Researcher: The target is a Bacteroidota protein annotated as nicotinic acid mononucleotide adenyltransferase, possibly one domain of it. The site lies mostly on beta strands, and the binder is a nanobody.

Target: MKHLICLFLLTTLALNAQENEPRREFVQEGESVKFTEYHVNGNISQTGYFLDGKNHGDWVSYDLHGNKISEGSFEAGKKVNRWLFWNGDSLIEVDYKDNKILRAKKWIKPELLASSSD

Starting nanobody: QVQLVESGGGLAQAGGSLRLSCAASGRTFSTYTMAWFRQPPGKEREFVAAGYGSSVNTYYADSVKGRFTISRDNAKNTVYLQMNSLKPEDTAVYYCAATNPFNAEDEILFHYWGQGTQVTVSS

Structure prediction before any mutation:
Amino acid sequence: MKHLICLFLLTTLALNAQENEPRREFVQEGESVKFTEYHVNGNISQTGYFLDGKNHGDWVSYDLHGNKISEGSFEAGKKVNRWLFWNGDSLIEVDYKDNKILRAKKWIKPELLASSSD
Amino acid sequence: QVQLVESGGGLAQAGGSLRLSCAASGRTFSTYTMAWFRQPPGKEREFVAAGYGSSVNTYYADSVKGRFTISRDNAKNTVYLQMNSLKPEDTAVYYCAATNPFNAEDEILFHYWGQGTQVTVSS
């Protein structure tokens, strides 16, 4: 309950923030709040859900050009299951249980693999 | 080329304070996730604090919550760690790190690293 009240207050404060603050949108959807944040150029920077004031469900983030840079899911504010992170020319796959890494694997991006033709 | 350089480490007494700085060069990090990690003697490197894209999105390890504060000055391309109420357990090499602006607390996700600065807290 406190977190939902703080979320609505933060939404109001974020909408009244200075021009250089990221634009953020909070939309109540049943028990969950859908969150969307934008880059300065208007493209989505991240979107996902909050439940009871904590990150929940599927989350995704993007660079300025709309390319995905992360995706995965949360339960009660903790990373769970498979997460993907795009970091430079690499893709990092991490399997989580309650924020703990069970395993991780680093890949070369498909574009680089295709160009190498090995 | 990108560099992260930590400073402000040294010797402190228990209950004291230190402020670490991490000066970045070769790139602007105003939209990056910036973090502090530490490696205590004989232990694995562990997460301390991070700021994700802006100062309002900050996260702390449980062991430092309420005592340490991460902040940044984008005009100086610099990240700070204010460490208050220091304990002997805070003795470690402290590293500054940076990555894309996603939620990251695991060191495998960080692309840029500083060389570290020693903090020693005497009892």
């Amino acid at each position: 309950m406190k977190h939902l009240i703080c979320l609505f207050l933060l939404t109001t404060l974020a909408l009244n923030a200075q021009e250089n603050e990221p634009r953020r949108e909070f939309v109540q959807e049943g028990e969950s709040v859908k969150f969307t944040e934008y880059h300065v150029n208007g493209n989505i920077s991240q979107t996902g859900y909050f439940l009871d004031g904590k990150n929940h469900g599927d989350w995704v983030s993007y660079d300025l050009h709309g390319n995905k840079i992360s995706e995965g899911s949360f339960e009660a504010g903790k990373k769970v299951n498979r997460w993907l992170f795009w970091n430079g020319d690499s893709l990092i796959e991490v399997d989580y249980k309650d924020n703990k890494i069970l395993r991780a694997k680093k890949w070369i991006k498909p574009e680089l693999l295709a160009s190498s033709s090995d | 080329q990108v560099q992260l350089v930590e400073s402000g480490g040294g010797l402190a007494q228990a209950g004291g304070s230190l402020r670490l700085s991490c000066a970045a060069s070769g790139r602007t990090f105003s939209t990056y996730t910036m973090a502090w990690f530490r490696q205590p003697p004989g232990k694995e490197r562990e997460f301390v604090a991070a700021g994700y894209g802006s100062s309002v999105n900050t996260y702390y390890a449980d062991s430092v919550k309420g005592r340490f504060t991460i902040s940044r000055d984008n005009a100086k391309n610099t990240v700070y760690l204010q460490m208050n109420s220091l304990k002997p357990e805070d003795t470690a090499v402290y590293y500054c790190a940076a990555t894309n602006p996603f939620n990251a607390e695991d060191e495998i996700l960080f692309h840029y690293w500083g060389q570290g600065t020693q903090v020693t807290v005497s009892s």

How do they meet?

Modeller: Every structure and outcome here is predicted, with no binding measured. Numbering is sequential along each chain, rather than by an antibody scheme. The nanobody's CDR3 loop lies against target Ile69, Phe85 and Ile92, with hydrogen bonds to Trp86, Asn87 and Tyr96.

Researcher: Each mutant changes the parent sequence, the best nanobody so far. What about Phe102 to Leu with Asn103 to Ser, in CDR3?

Modeller: A large predicted loss. Phe102 packs against target Ile69, Ser70 and Phe85, while Asn103 grazes Lys79 and Phe85. The mutant has no reliable pose, perhaps because leucine covers less surface.

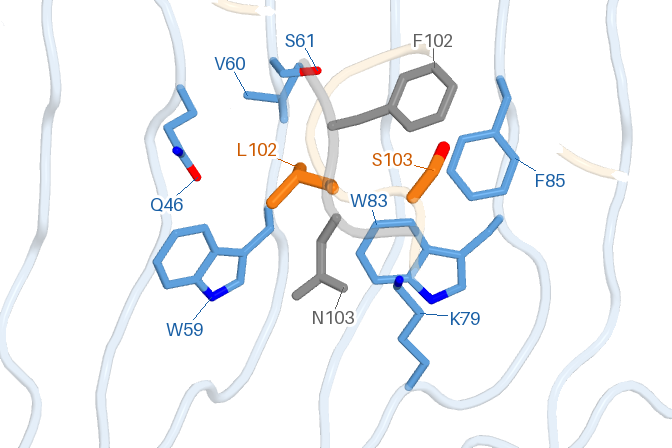
Phe102 to Leu and Asn103 to Ser near target Lys79 and Phe85, with old side chains gray, new ones orange and target residues blue. Only one of the repeated predictions is pictured each time, with dashes for its possible hydrogen bonds; only those that persist from model to model count as bonds in the text.

Researcher: Val56 to Gly in CDR2, with Ala104 to Asn in CDR3?

Modeller: The predicted loss is large, and the pose uncertain. Val56 only brushes target Arg24 and the binder's Ala104 has no steady partner, so contacts don't explain it.

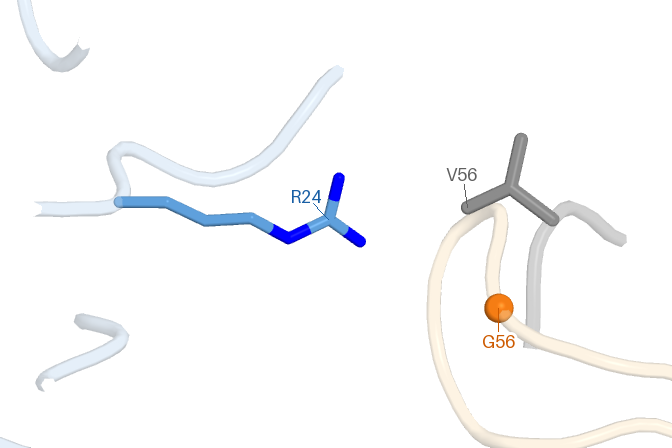
Val56 to Gly beside target Arg24.

Researcher: Tyr59 to Leu in CDR2, with Ile108 to Val in CDR3?

Modeller: Another large predicted loss. Position 59 makes no steady contact either way, and valine, like isoleucine, skims target Ile92, Ile101 and Ala104. The nanobody shifts, bringing its His111 against target Asn87, but the cause is unclear.

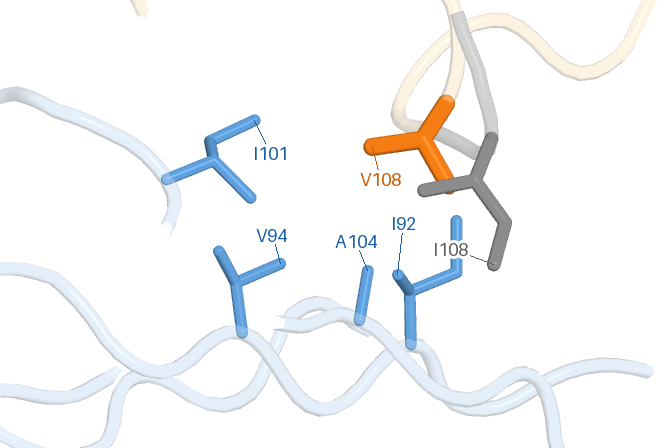
Ile108 to Val near target Ile92, Ile101 and Ala104.

Researcher: Asn57 to Ile, in CDR2?

Modeller: That gives a predicted loss. Both side chains lightly touch target Arg24 and Glu37, charged neighbours that may suit an amide better.

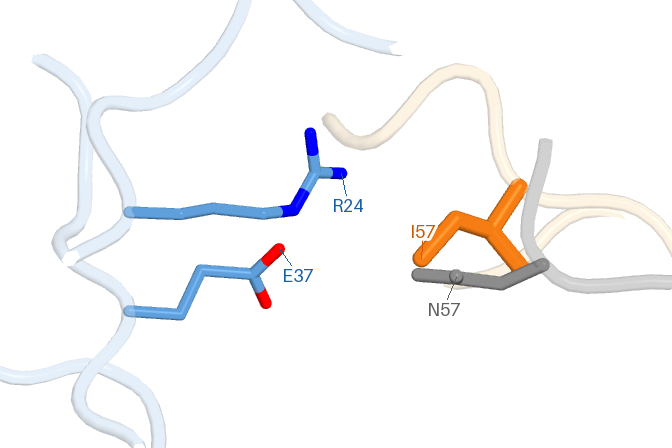
Asn57 to Ile beside target Arg24 and Glu37.

Researcher: Asn100 to Ile, in CDR3?

Modeller: The predicted loss is heavy. Asn100 hydrogen-bonds to the backbone of target Trp86, which isoleucine's side chain cannot do, and no dependable pose emerges.

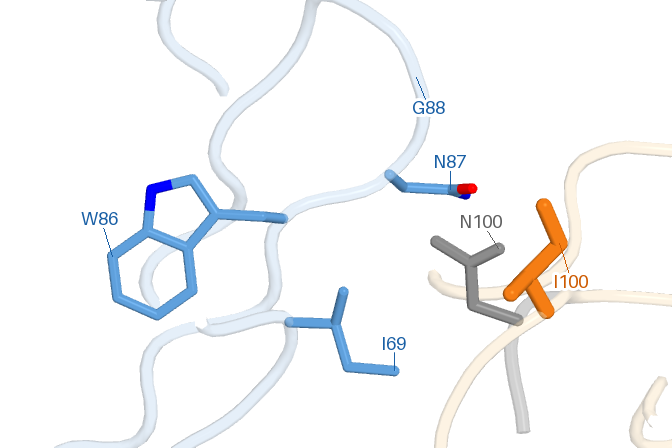
Asn100 to Ile near target Trp86 and Asn87, overlaid on the parent pose.

Researcher: Phe102 to Gly with Phe110 to Leu, both in CDR3?

Modeller: They bring a large predicted loss and no trustworthy pose. Glycine removes the ring lying on target Ile69 and Phe85, plausibly the greater cost, since Phe110 only grazes target Asn87.

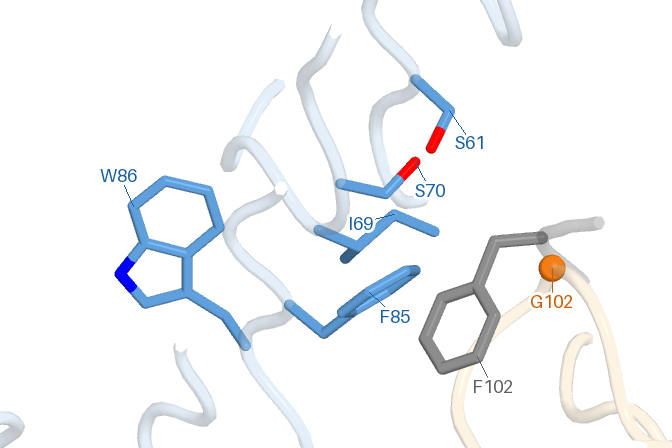
Phe102 to Gly near target Ile69, Ser70 and Phe85.

Researcher: Val56 to Ser, Pro101 to Gly, Phe102 to Leu and Leu109 to Asp?

Modeller: A large predicted loss, without a settled pose. Pro101 rests on target Ile69, and Leu109 on Phe85 and Ile92, where a charge should fit poorly. No single change can be blamed.

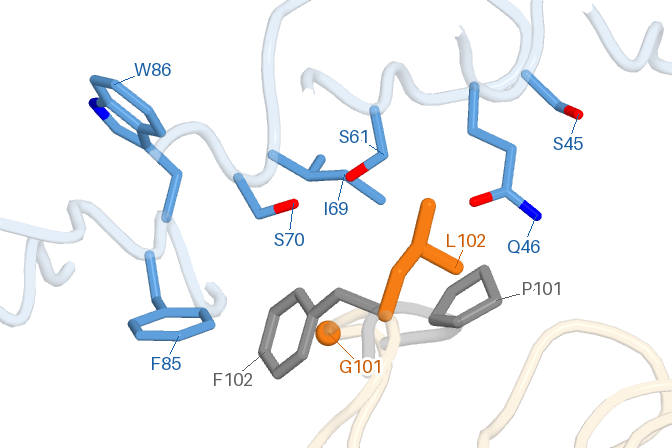
Pro101 to Gly and Phe102 to Leu near target Ile69 and Phe85, overlaid on the parent pose.

Researcher: Pro101 to Gly, Phe102 to Trp, Asp106 to Glu and Phe110 to Leu?

Modeller: Again the predicted loss is large and the placement uncertain. Glycine may loosen the loop, while the longer glutamate may disturb Asp106's hydrogen bond to target Tyr96.

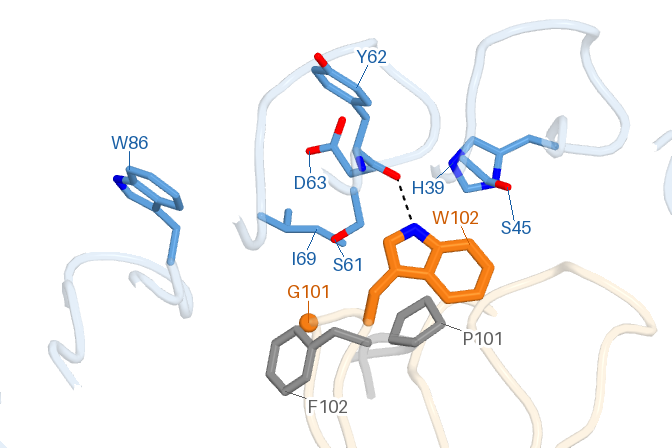
Pro101 to Gly and Phe102 to Trp near target Ser61 and Ile69.

Researcher: Pro101 to Gly with Phe102 to Ile?

Modeller: This pair shows a large predicted loss. The pose shifts: Gly101 hardly reaches target Ile69, and Ile102 moves to Gln46 and Ser61. Hydrogen bonds to target Trp86 and Asn87 disappear, suggesting a less well anchored loop.

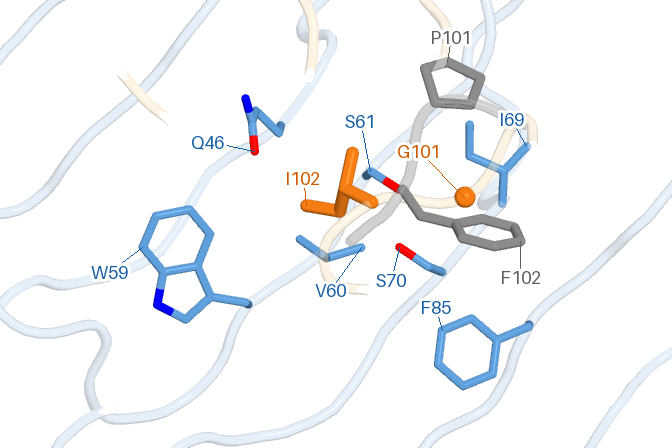
Pro101 to Gly and Phe102 to Ile near target Gln46, Ser61 and Ile69.

Researcher: Asn100 to Leu with Ile108 to Tyr?

Modeller: A steep predicted loss, leaving the pose in doubt. Leucine cannot supply asparagine's bond to target Trp86, and tyrosine adds bulk where isoleucine only skims target Ile92.

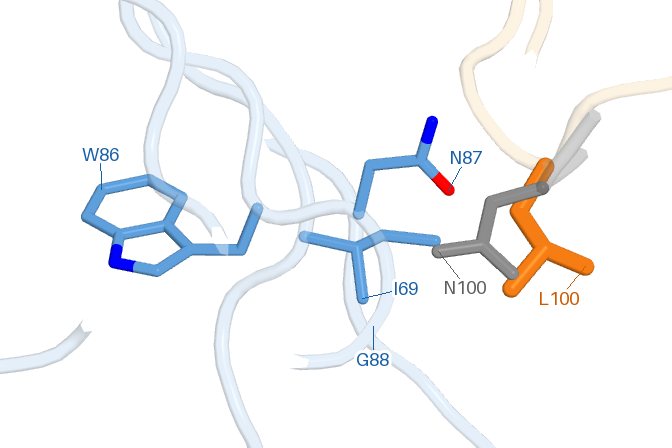
Asn100 to Leu near target Trp86, overlaid on the parent pose.

Researcher: Asn100 to Arg with Phe102 to Glu?

Modeller: The result is a large predicted loss. In a shifted pose, Arg100 lies on target Ile69 instead of bonding to Trp86, and Glu102 merely brushes Lys79. Charges probably suit this hydrophobic patch poorly.

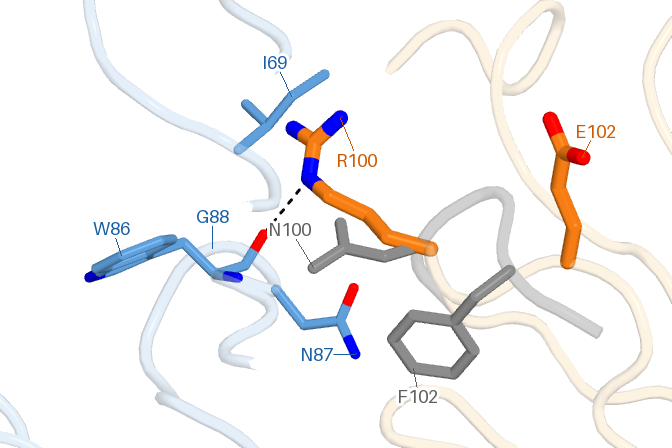
Asn100 to Arg and Phe102 to Glu near target Ile69 and Trp86, with the parent overlaid on the new pose.

Researcher: Pro101 to Leu?

Modeller: A predicted gain, making this the parent sequence. Proline packs on target Ile69, whereas leucine spans Ile69 and Phe85, probably burying more hydrophobic surface. As the pose shifts, Phe102 trades target Ser70 and Phe85 for Ser45 and Ser61, and His111 hydrogen-bonds to Asn87. Asn100 loses its bond to target Trp86, so that bond is dispensable here.

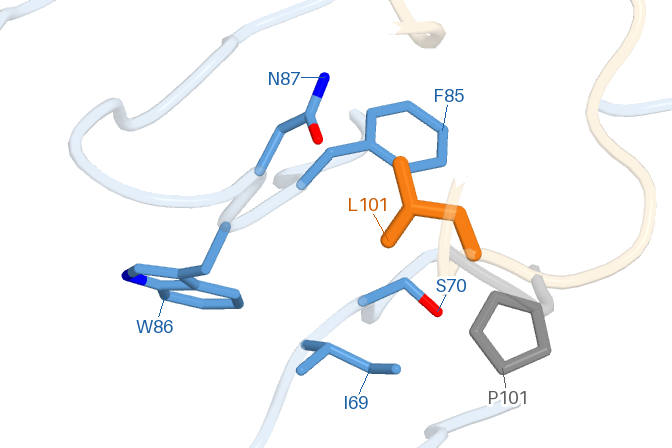
Pro101 to Leu beside target Ile69 and Phe85.

Researcher: Phe102 to Glu with Asp106 to Gly?

Modeller: A large predicted loss, with no convincing pose. The mutant gives up both the ring against target Ser45, Gln46, Ser61 and Ile69 and the aspartate bonded to Tyr96. Either could matter.

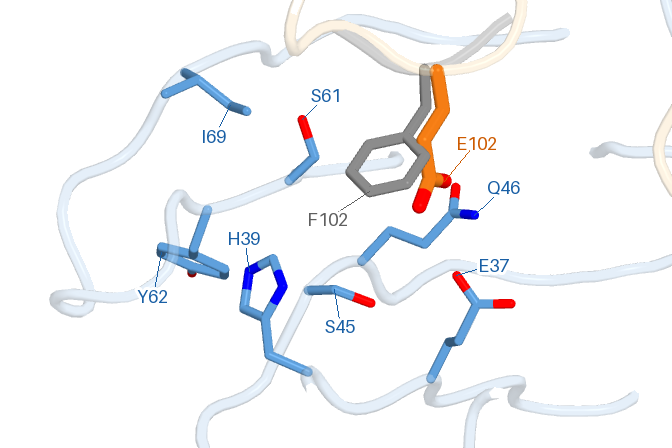
Phe102 to Glu near target Ser45, Ser61 and Ile69, overlaid on the parent pose.

Researcher: Thr99 to His with Ile108 to Gln, in CDR3?

Modeller: Here too the predicted loss is large and the pose unresolved. Thr99 has no steady partner and Ile108 just grazes target Ile92 and Ala104, so contacts offer little explanation.

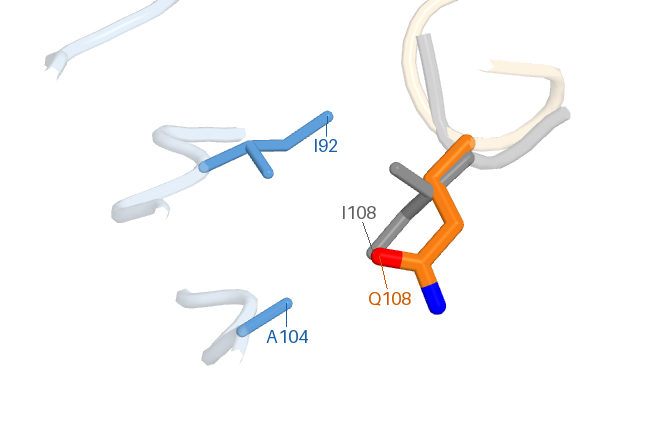
Ile108 to Gln near target Ile92 and Ala104, overlaid on the parent pose.

Researcher: Ser54 to Gln in CDR2, with Asn100 to Met, Asp106 to Val and Ile108 to Arg?

Modeller: Together they give a large predicted loss and no reliable placement. Ser54 and Asp106 hydrogen-bond to target Asn20 and Tyr96 respectively. Valine cannot replace that bond, and arginine brings charge beside target Ile92, but the effects are inseparable.

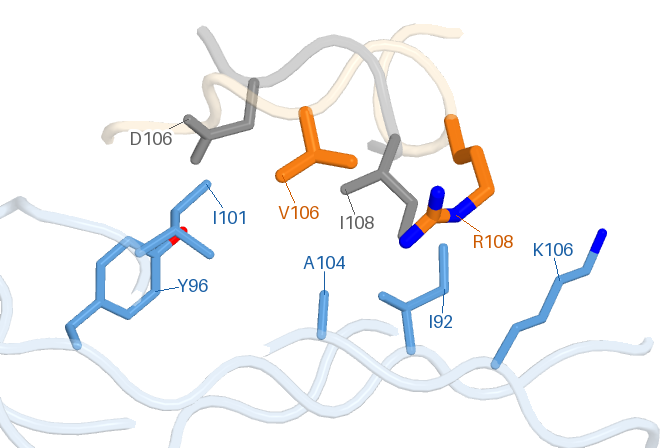
Asp106 to Val and Ile108 to Arg near target Ile92, Tyr96 and Ile101.

Researcher: Val56 to Ile with His111 to Asp?

Modeller: A predicted gain, and both enter the parent sequence. Asp111 keeps histidine's hydrogen bond to target Asn87 without its packing, while position 56 loses a faint touch on Glu21. The contacts don't reveal why this helps.

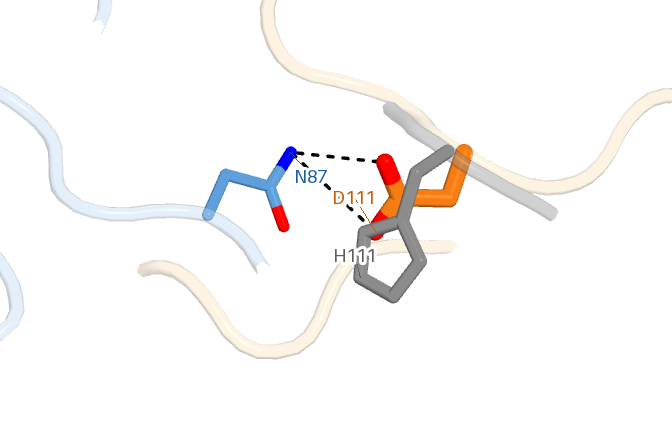
His111 to Asp beside target Asn87.

Researcher: Ser54 to Gly, Asn57 to Ile, Thr58 to Ile and Glu105 to Met?

Modeller: These yield a predicted gain, and all carry forward. Gly54 drops the bond to target Asn20, Ile57 swaps a bond to Arg24 for packing on Phe35, and Ile58 makes no steady contact. Met105 lies against target Lys79, where glutamate only brushed Asn99. The binder's Ser55 takes over from its Tyr52 in bonding to target Glu37 and Gln46, and Ile56 meets Arg24. Ile57 alone was a predicted loss earlier, so context may matter, and credit stays with the group.

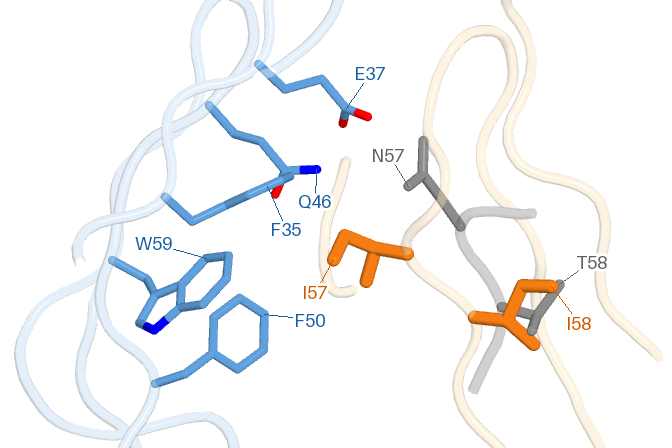
Asn57 to Ile and Thr58 to Ile near target Phe35 and Glu37, with the parent overlaid on the new pose.

Researcher: Phe102 to Ile with Met105 to Glu?

Modeller: The prediction is essentially unchanged, so the parent sequence stays. Ile102 keeps most of the ring's partners, losing target His39 but adding a backbone bond to Ser70. Glu105 replaces packing on target Lys79 with a salt bridge. These trades may offset each other.

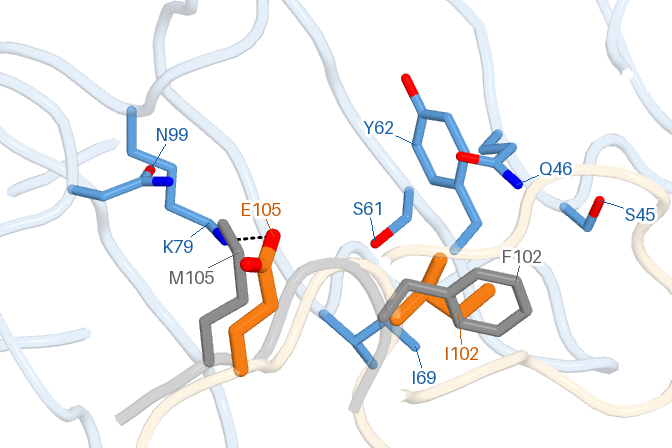
Phe102 to Ile and Met105 to Glu near target Ser61, Ile69 and Lys79.

Researcher: Which design is best overall?

Modeller: That parent sequence, with a confidently modelled interface and a large predicted gain over the start.

Final nanobody: QVQLVESGGGLAQAGGSLRLSCAASGRTFSTYTMAWFRQPPGKEREFVAAGYGGSIIIYYADSVKGRFTISRDNAKNTVYLQMNSLKPEDTAVYYCAATNLFNAMDEILFDYWGQGTQVTVSS

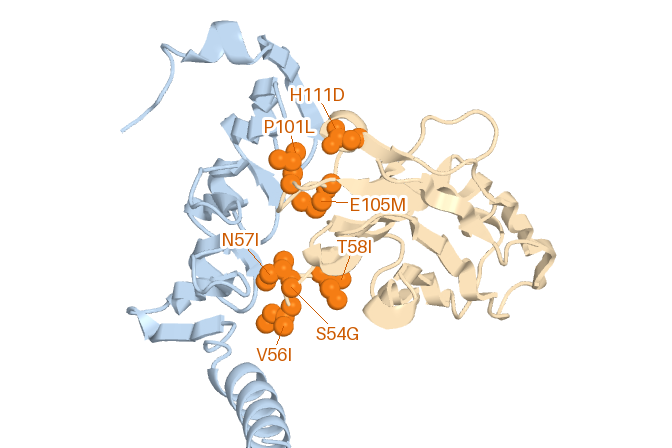
The final complex, with the target pale blue, the binder pale orange and side chains differing from the start as orange spheres.

Researcher: What does this target want from a binder?

Modeller: The predictions favor a hydrophobic CDR3 core: Leu101 on target Ile69 and Phe85, Leu109 on Phe85 and Ile92, and phenylalanine, or in some settings isoleucine, at binder position 102. Around it, Asp106 and Asp111 hydrogen-bond to target Tyr96 and Asn87, while methionine or glutamate at binder position 105 meets target Lys79.

In CDR2, they favor isoleucines at 56 and 57 against target Phe35, with Ser55 bonding to Glu37 and Gln46. The binder's Tyr59 bonds to target Asn55, and its framework Asp62 pairs with Lys78.

They disfavor glycine at binder positions 101 and 102, charge at 102 or 109, and replacing Asn100, Asp106 or Ile108, though most of that evidence comes from combined changes.